Designing a minibinder for a bacterial methyltransferase domain

The binder covers a surface built from strands, loops and helices, with a mostly nonpolar middle, polar groups on one side and positive charges on the other. The target is a bacterial methylated-DNA-[protein]-cysteine S-methyltransferase DNA binding domain-containing protein.

Target sequence: MELQEDLIVDIKVSQVGFFGTSGKMLLPSQAVVATLIAKIPERQIITTDLLRKKLAEQFEVQGTCPVTMKKALRAIAHDATQNVPYWRVIKQNGELMAYYPGGTQEQAALLSKEGFEIDMERKTPRVKNFKSNLIRF

Starting binder, with 64 residues and two helices: PTPRQVLEMRIEILQGYITTLMRLDQAGDDAGYDRVEIEKNVALAAALEAQRADWADMRRRARQ

Co-folded model of the target and the binder:
């Protein structure tokens, strides 16, 4: 079940290593994630770590929960009525998302139509030279 | 229980699973991730069901 509202909770001691700090983290709603994704223009991409960083900045917290964000992304990608460019969100290392509709092959096809080169020779496909095309909000 | 107490309980349960899910995601263990996510959903549903049972019991006692 996706979150219907944004929640701000404490970063647990066991989570400090992931965020690099203590403090608060955002558990983002599906709506807030979709709104940010809707701003990604054609021929640009964002990584999950940058998406989480932007959300944390927006909510003035120290981090965004990767678990809750992954759940939101999966829900957005599988909701045909959302009409947002979810395929422009990739992993931190440039890898494509197996949990999107049609798997990594369909995401690769969508990105290729926008001019991205995809390395299909690795176990998990990834965007070549992705850092040069990252969105600047 | 109050709406705030319900929310705090849900957050506590969620937090109990989030660290494990973060580690499984980082390790690329998709099967483990999916299994633990199911356990989380079961735990949240069980906690909500226990709360509903408490409310029904309170109503029964109030009518006696």
């Amino acid at each position: 079940m996706e979150l219907q509202e944004d929640l701000i909770v404490d970063i647990k001691v066991s989570q400090v290593g992931f965020f690099g700090t203590s403090g608060k983290m955002l558990l983002p709603s599906q709506a807030v994630v979709a709104t940010l994704i809707a701003k990604i223009p054609e021929r640009q991409i964002i990584t999950t770590d940058l998406l989480r960083k932007k959300l944390a900045e927006q909510f003035e917290v120290q981090g965004t929960c990767p678990v809750t964000m992954k759940k939101a992304l999966r829900a957005i990608a599988h909701d045909a009525t959302q009409n947002v460019p979810y395929w422009r969100v990739i992993k931190q290392n440039g890898e494509l998302m197996a949990y999107y509709p049609g798997g990594t092959q369909e995401q690769a096809a969508l990105l290729s139509k926008e001019g991205f080169e995809i390395d299909m020779e690795r176990k998990t496909p990834r965007v070549k030279n992705f850092k040069s095309n990252l969105i600047r909000f | 229980p109050t709406p705030r107490q319900v929310l705090e309980m849900r957050i506590e349960i969620l937090q109990g699973y989030i660290t494990t899910l973060m580690r499984l995601d980082q390790a690329g263990d998709d099967a483990g991730y999916d299994r633990v996510e199911i356990e989380k959903n079961v735990a949240l549903a069980a906690a909500l069901e226990a709360q509903r049972a408490d409310w029904a019991d309170m109503r029964r006692r109030a009518r006696q």

At the start, the binder's first helix lays Ile11, Ile18, Leu21 and Met22 against the target, while its Asp25 and Glu37 pair with the positive charges. All structures and binding outcomes here come from computational prediction, not measurement.

1. What happens with valine in place of Ile11 and glutamate in place of Arg23? Binder Ile11 rests on target Val9, and binder Arg23 grazes target Ser14. The mutant scores about level with the starting design, which is retained. The shorter valine only brushes target Leu7 and Val9, and the glutamate finds no lasting partner. Either both edits matter little here or their effects cancel.

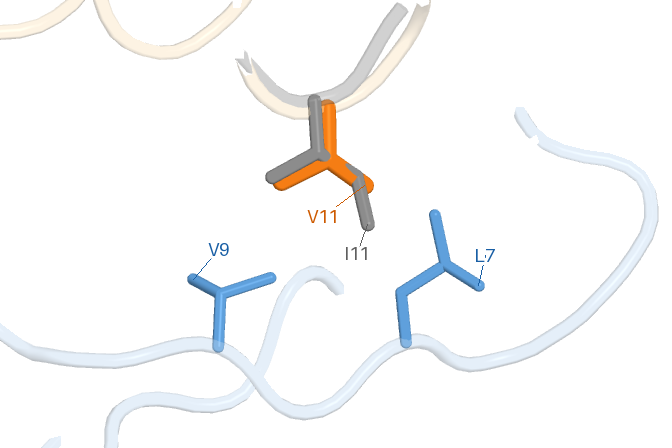
Valine (orange) in place of binder Ile11 (gray), with target Leu7 and Val9 in blue. Throughout, dashed lines are the polar contacts of just the one model drawn; a bond that most other predictions lack is treated as absent in the text.

2. How does the binder fare with leucine in place of Asp34 and arginine in place of Trp55? The aspartate lightly touches target Arg74, and the tryptophan has no stable contact. The predicted effect is positive, and both edits carry forward. Neither new side chain engages the target, so contacts do not explain the gain, and neither edit can be credited alone.

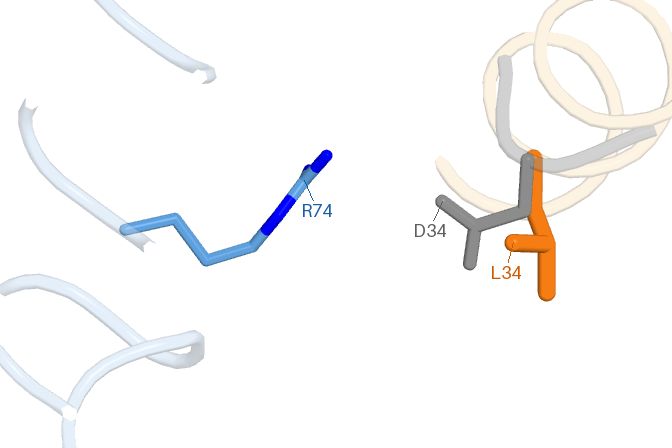
Leucine in place of binder Asp34, with target Arg74.

3. What about tyrosine in place of Gln15 and arginine in place of Leu44? The glutamine lies against target Lys12 and hydrogen bonds to the target's Asp10 backbone and Gln15, while the leucine meets target Met1. Predicted affinity falls sharply, and the edits are dropped. No reliable bound arrangement emerges. A bulky ring probably cannot reproduce the amide's hydrogen bonds, though the arginine may share the blame.

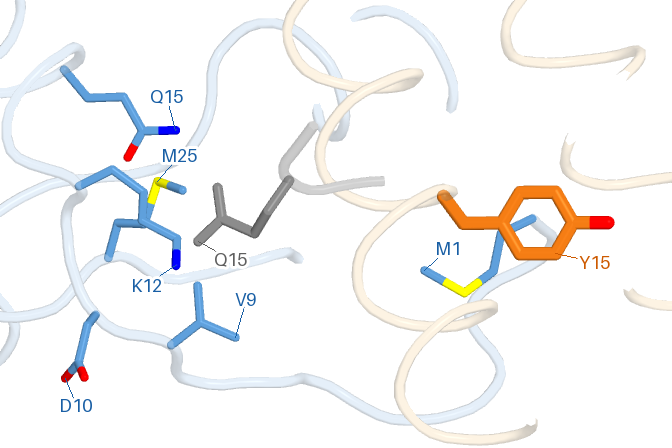
Tyrosine in place of binder Gln15, overlaid on the earlier pose, with target Asp10, Lys12 and Gln15.

4. What follows from methionine in place of Leu14 and leucine in place of Gln15? Binder Leu14 skims target Leu27, and the glutamine bonds to target Asp10 and Gln15. This mutant scores far below the best design so far. The methionine reaches target Thr68 and the new leucine makes a backbone hydrogen bond with target Lys12, but binder Leu7 and Ile11 lose their packing on target Leu7 and Val9. Leucine's side chain cannot hydrogen bond, which again suggests that the amide matters.

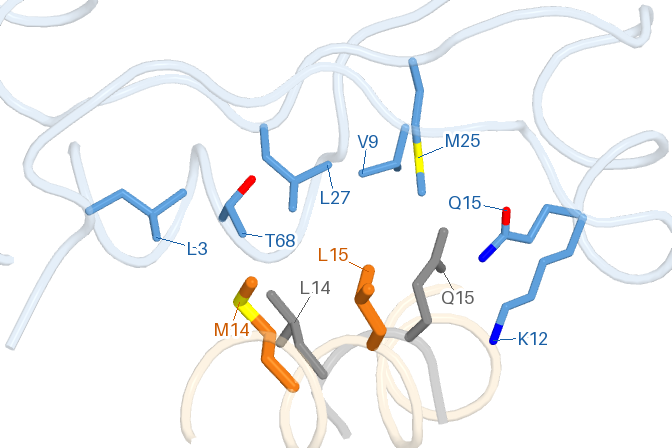
Leucine in place of binder Gln15 and methionine in place of binder Leu14, with target Lys12, Gln15, Leu27 and Thr68.

5. How do serine in place of Ile18 and glutamine in place of Thr19 perform? The isoleucine covers target Met25 and Cys65, and the threonine hydrogen bonds to target Ser14. The result is a large predicted loss, so neither stays. The mutant cannot be placed on the target with confidence. Small, polar serine likely leaves a nonpolar patch uncovered, and glutamine may be too long to replace threonine's close bond.

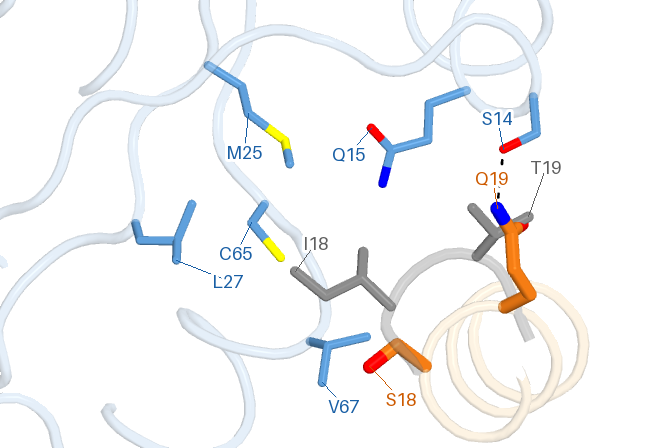
Serine in place of binder Ile18 and glutamine in place of binder Thr19, with target Ser14, Met25 and Cys65.

6. What does isoleucine in place of Arg23 do? The arginine makes only glancing contact with target Ser14. Predicted affinity rises sharply, and this becomes the best design so far. The isoleucine has no steady partner, but the binder shifts. Its Ile18 trades target Met25 for Leu27, its Lys40 meets target Val67, and its Asn41 meets target Lys71, while its Leu7 and Ile11 leave target Leu7. The benefit seems indirect, arising from this new seating. Removing the positive charge may not be enough, since glutamate here, paired with valine at position 11, brings no gain.

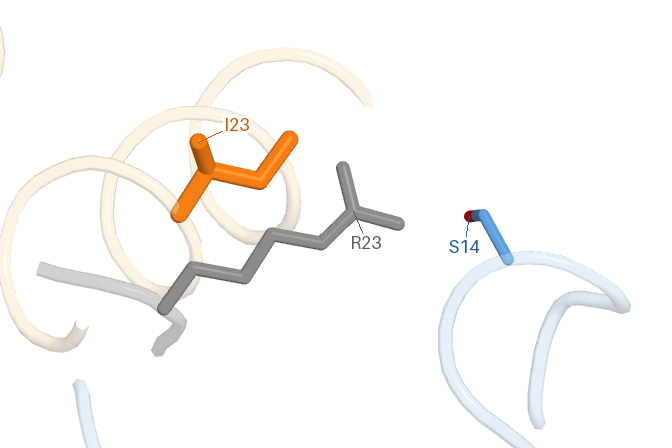
Isoleucine in place of binder Arg23, with target Ser14.

7. What comes of arginine in place of Ile18 and serine in place of Asn41? The isoleucine now sits on target Leu27 and Cys65, and the asparagine on target Lys71. The pair is computed to be strongly unfavorable and is discarded. The arginine just reaches target Val67, the serine holds nothing, and the binder moves, breaking the hydrogen bonds from its Gln15 to target Asp10 and Gln15. As with serine at position 18, a nonpolar patch probably suits a polar replacement poorly.

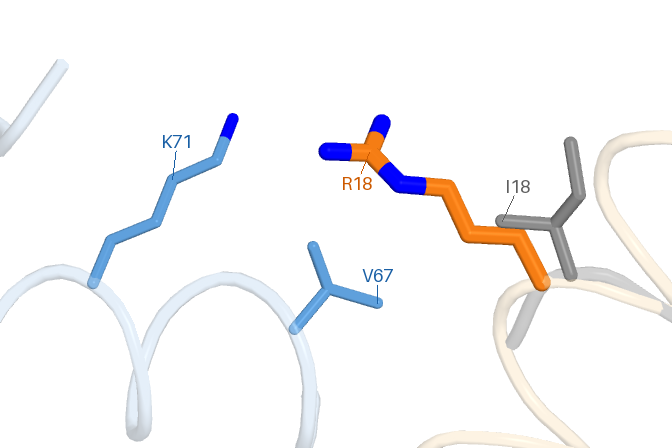
Arginine in place of binder Ile18, with the earlier binder overlaid on the new pose beside target Val67 and Lys71.

8. What if the binder has glycine in place of Gln15 and lysine in place of Thr19? Between them, the old residues hydrogen bond to target Asp10, Ser14 and Gln15 and lean on target Val9 and Lys12. The predicted effect is strongly negative, and the best design so far stands. Glycine scarcely meets target Lys12, and lysine only brushes target Ser14. Losing the cluster of hydrogen bonds is the likely cause, and glycine may also loosen the helix.

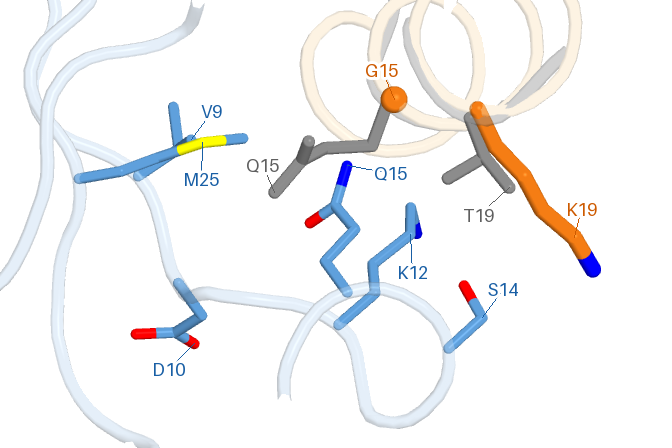
Glycine in place of binder Gln15 and lysine in place of binder Thr19, with target Asp10, Lys12, Ser14 and Gln15.

9. How does the design respond to leucine in place of Ala47 and valine in place of Arg55? The alanine grazes target Leu7, and the arginine has no regular contact. The mutant scores below the best design so far and is set aside. The new leucine packs against target Leu7, but binder Leu48 loses that contact, and binder Lys40 and Leu44 come off target Val67 and Lys71. The added bulk may simply displace a neighbor, although the valine could also contribute.

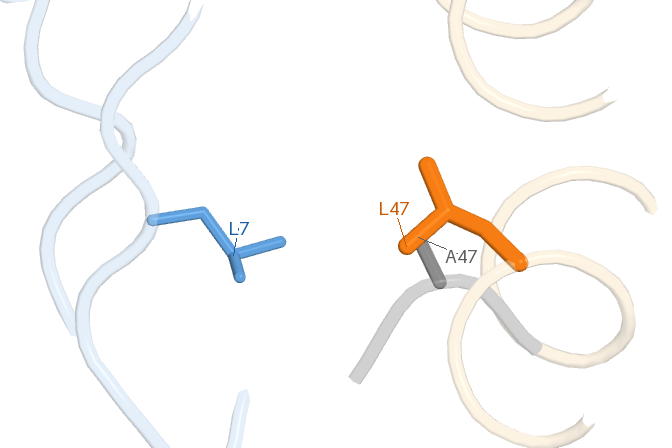
Leucine in place of binder Ala47, with target Leu7.

10. What is the effect of arginine in place of Glu49? The glutamate makes no sustained contact with the target. Predicted affinity falls steeply, so glutamate stays. The arginine also lacks a partner, yet the binder shifts, giving up the contacts with target Leu27, Val67 and Lys71 gained in mutant 6. Reversing the charge may disturb the seating indirectly, but local contacts do not show how.

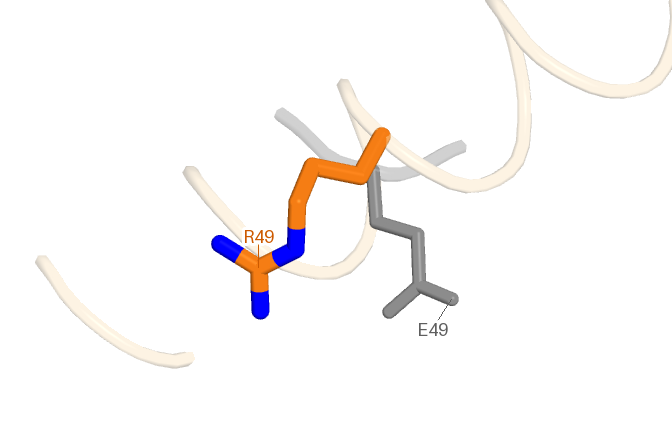
Arginine in place of binder Glu49, with the earlier binder overlaid on the new pose and no target residue near enough to draw.

11. What results from tryptophan in place of Asn41 and tryptophan in place of Arg52? The asparagine lies against target Lys71, and the arginine lightly touches target Glu5. A large predicted loss follows, and neither edit is kept. With no dependable pose, there are no new contacts to interpret. The big rings may crowd the interface, and a positive charge near an acidic loop is also gone.

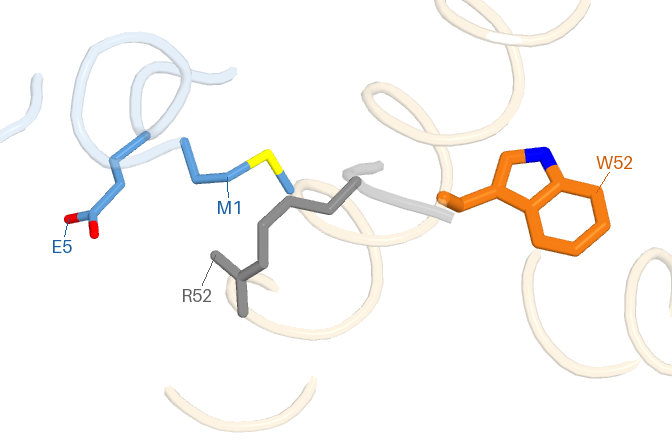
Tryptophan in place of binder Arg52, overlaid on the earlier pose, with target Met1 and Glu5.

12. What about glutamate in place of Ala31 together with arginine in place of Glu49? Neither old residue has a steady hold on the target. The combination is computed to be highly unfavorable and is dropped. The new residues make no lasting contact either, and the binder again slips from its contacts with target Leu27, Val67 and Lys71. Since the arginine does this alone, it probably accounts for the loss.

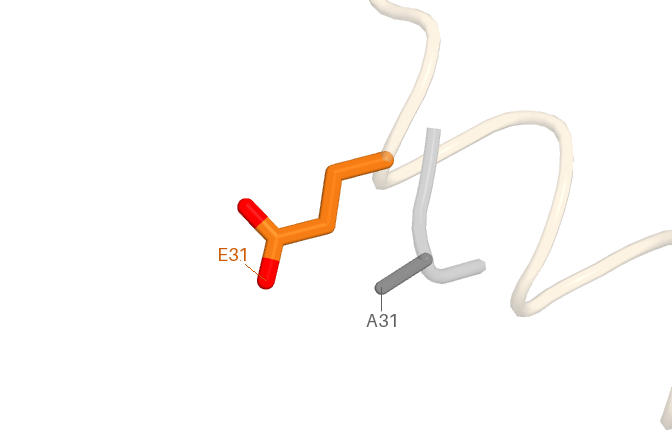
Glutamate in place of binder Ala31, with no target residue near enough to draw.

13. How do tyrosine in place of Leu21 and phenylalanine in place of Gln51 fare? The leucine rests on target Val67, while the glutamine touches target Leu7 and hydrogen bonds to the backbone of target Asp6. The mutant scores far below the best design so far. Tyrosine still meets target Val67, but phenylalanine finds no partner, and the binder shifts, separating its Thr19 from its bonds to target Ser14 and Gln15. The missing backbone bond, the larger ring at position 21, or both could be responsible.

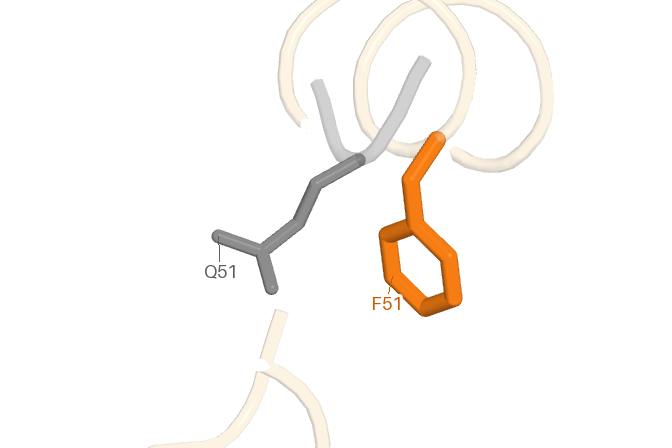
Phenylalanine in place of binder Gln51, with the earlier binder overlaid on the new pose and no target residue near enough to draw.

14. What happens with valine in place of Ile11 and histidine in place of Arg55? The isoleucine sits against target Val9, and the arginine has no stable partner. The predicted effect is strongly negative, so both edits are rejected. Valine only skims target Leu7 and Val9, histidine makes no steady contact, and a shift takes binder Ile18 off target Leu27. Valine's apparent tolerance in mutant 1 and the loss in mutant 9 hint that binder Arg55 matters indirectly, though the present seating may instead need the longer isoleucine.

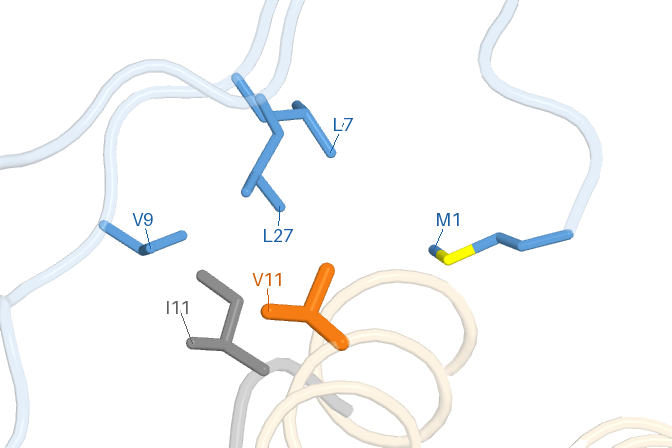
Valine in place of binder Ile11, with target Leu7, Val9 and Leu27.

15. What comes of glutamate in place of Asp25 and tyrosine in place of Lys40? The aspartate forms a salt bridge with target Lys70, and the lysine lies on target Val67. There is a predicted gain, and both edits carry forward. Glutamate keeps the salt bridge, while tyrosine packs against target Val67 and Lys71 and hydrogen bonds to target Thr68. Binder Ile18 also regains target Met25, and binder Asn41 now hydrogen bonds to target Lys71. A neutral ring with a hydroxyl plausibly suits this positive region better than lysine, although the two edits are not tested separately.

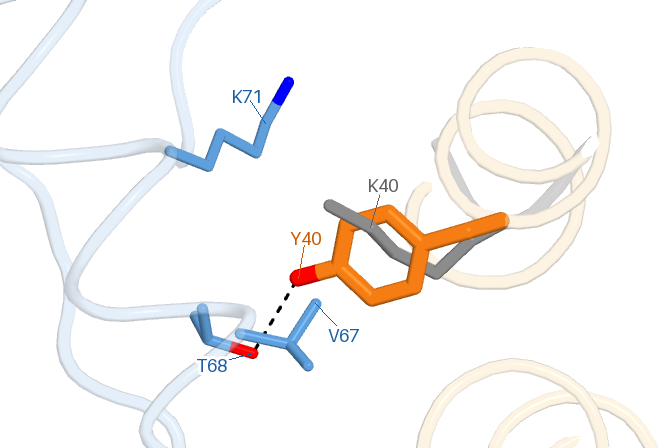
Tyrosine in place of binder Lys40, with target Val67, Thr68 and Lys71.

16. What do glutamine in place of Met22 and isoleucine in place of Tyr40 do? The methionine nestles among target Gln15, Phe18 and Pro66, and the tyrosine spans target Val67, Thr68 and Lys71. Predicted affinity falls a long way, and the edits are not kept. Glutamine lies on target Val67 instead, isoleucine hardly reaches target Val67 and Lys71, and binder Thr19 loses its hydrogen bonds. Weaker packing at both sites is the likely reason.

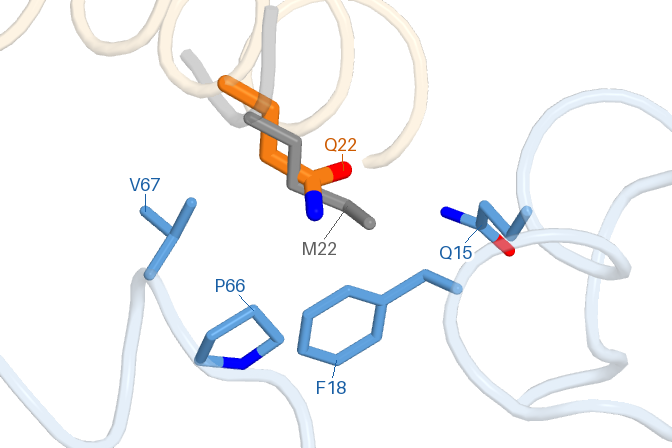
Glutamine in place of binder Met22, with target Gln15, Phe18, Pro66 and Val67.

The best design overall is mutant 15, which carries Ile23, Glu25, Leu34, Tyr40 and Arg55. It scores far above the start, and its interface is predicted with confidence.

Final sequence: PTPRQVLEMRIEILQGYITTLMILEQAGDDAGYLRVEIEYNVALAAALEAQRADRADMRRRARQ

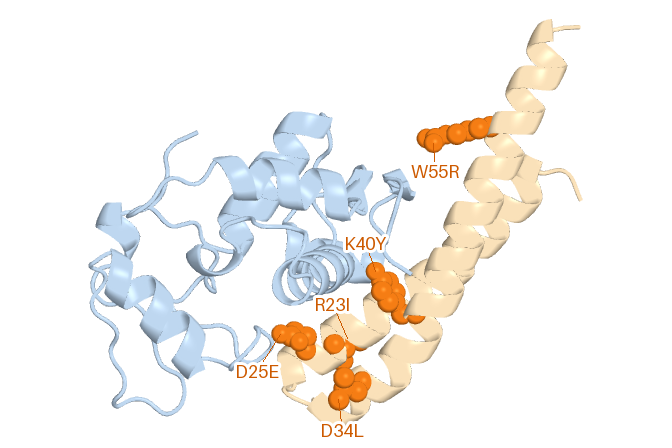
The final complex, with the target pale blue, the binder pale orange and side chains that differ from the start as orange spheres.

What does this target want from a binder? The predictions favor nonpolar side chains along the first helix: binder Ile11 on target Val9, binder Ile18 on target Met25, Leu27 and Cys65, binder Leu21 on target Val67, and binder Met22 on target Phe18 and Pro66. They also favor amides at binder positions 15 and 51 that bond to the target's backbone, and a small hydroxyl side chain at position 19. Facing target Lys70, Lys71 and Arg74, the preferred binder has acids at positions 25 and 37 and tyrosine at 40.

Away from direct contact, the predictions favor binder Ile23 and Glu49, and possibly Arg55, apparently through how the binder sits. They argue against arginine at position 49 and, on the less certain evidence of paired edits, against polar residues at 18 or 22, removing the hydrogen bonding groups, or adding bulk at 21, 41, 47 or 52.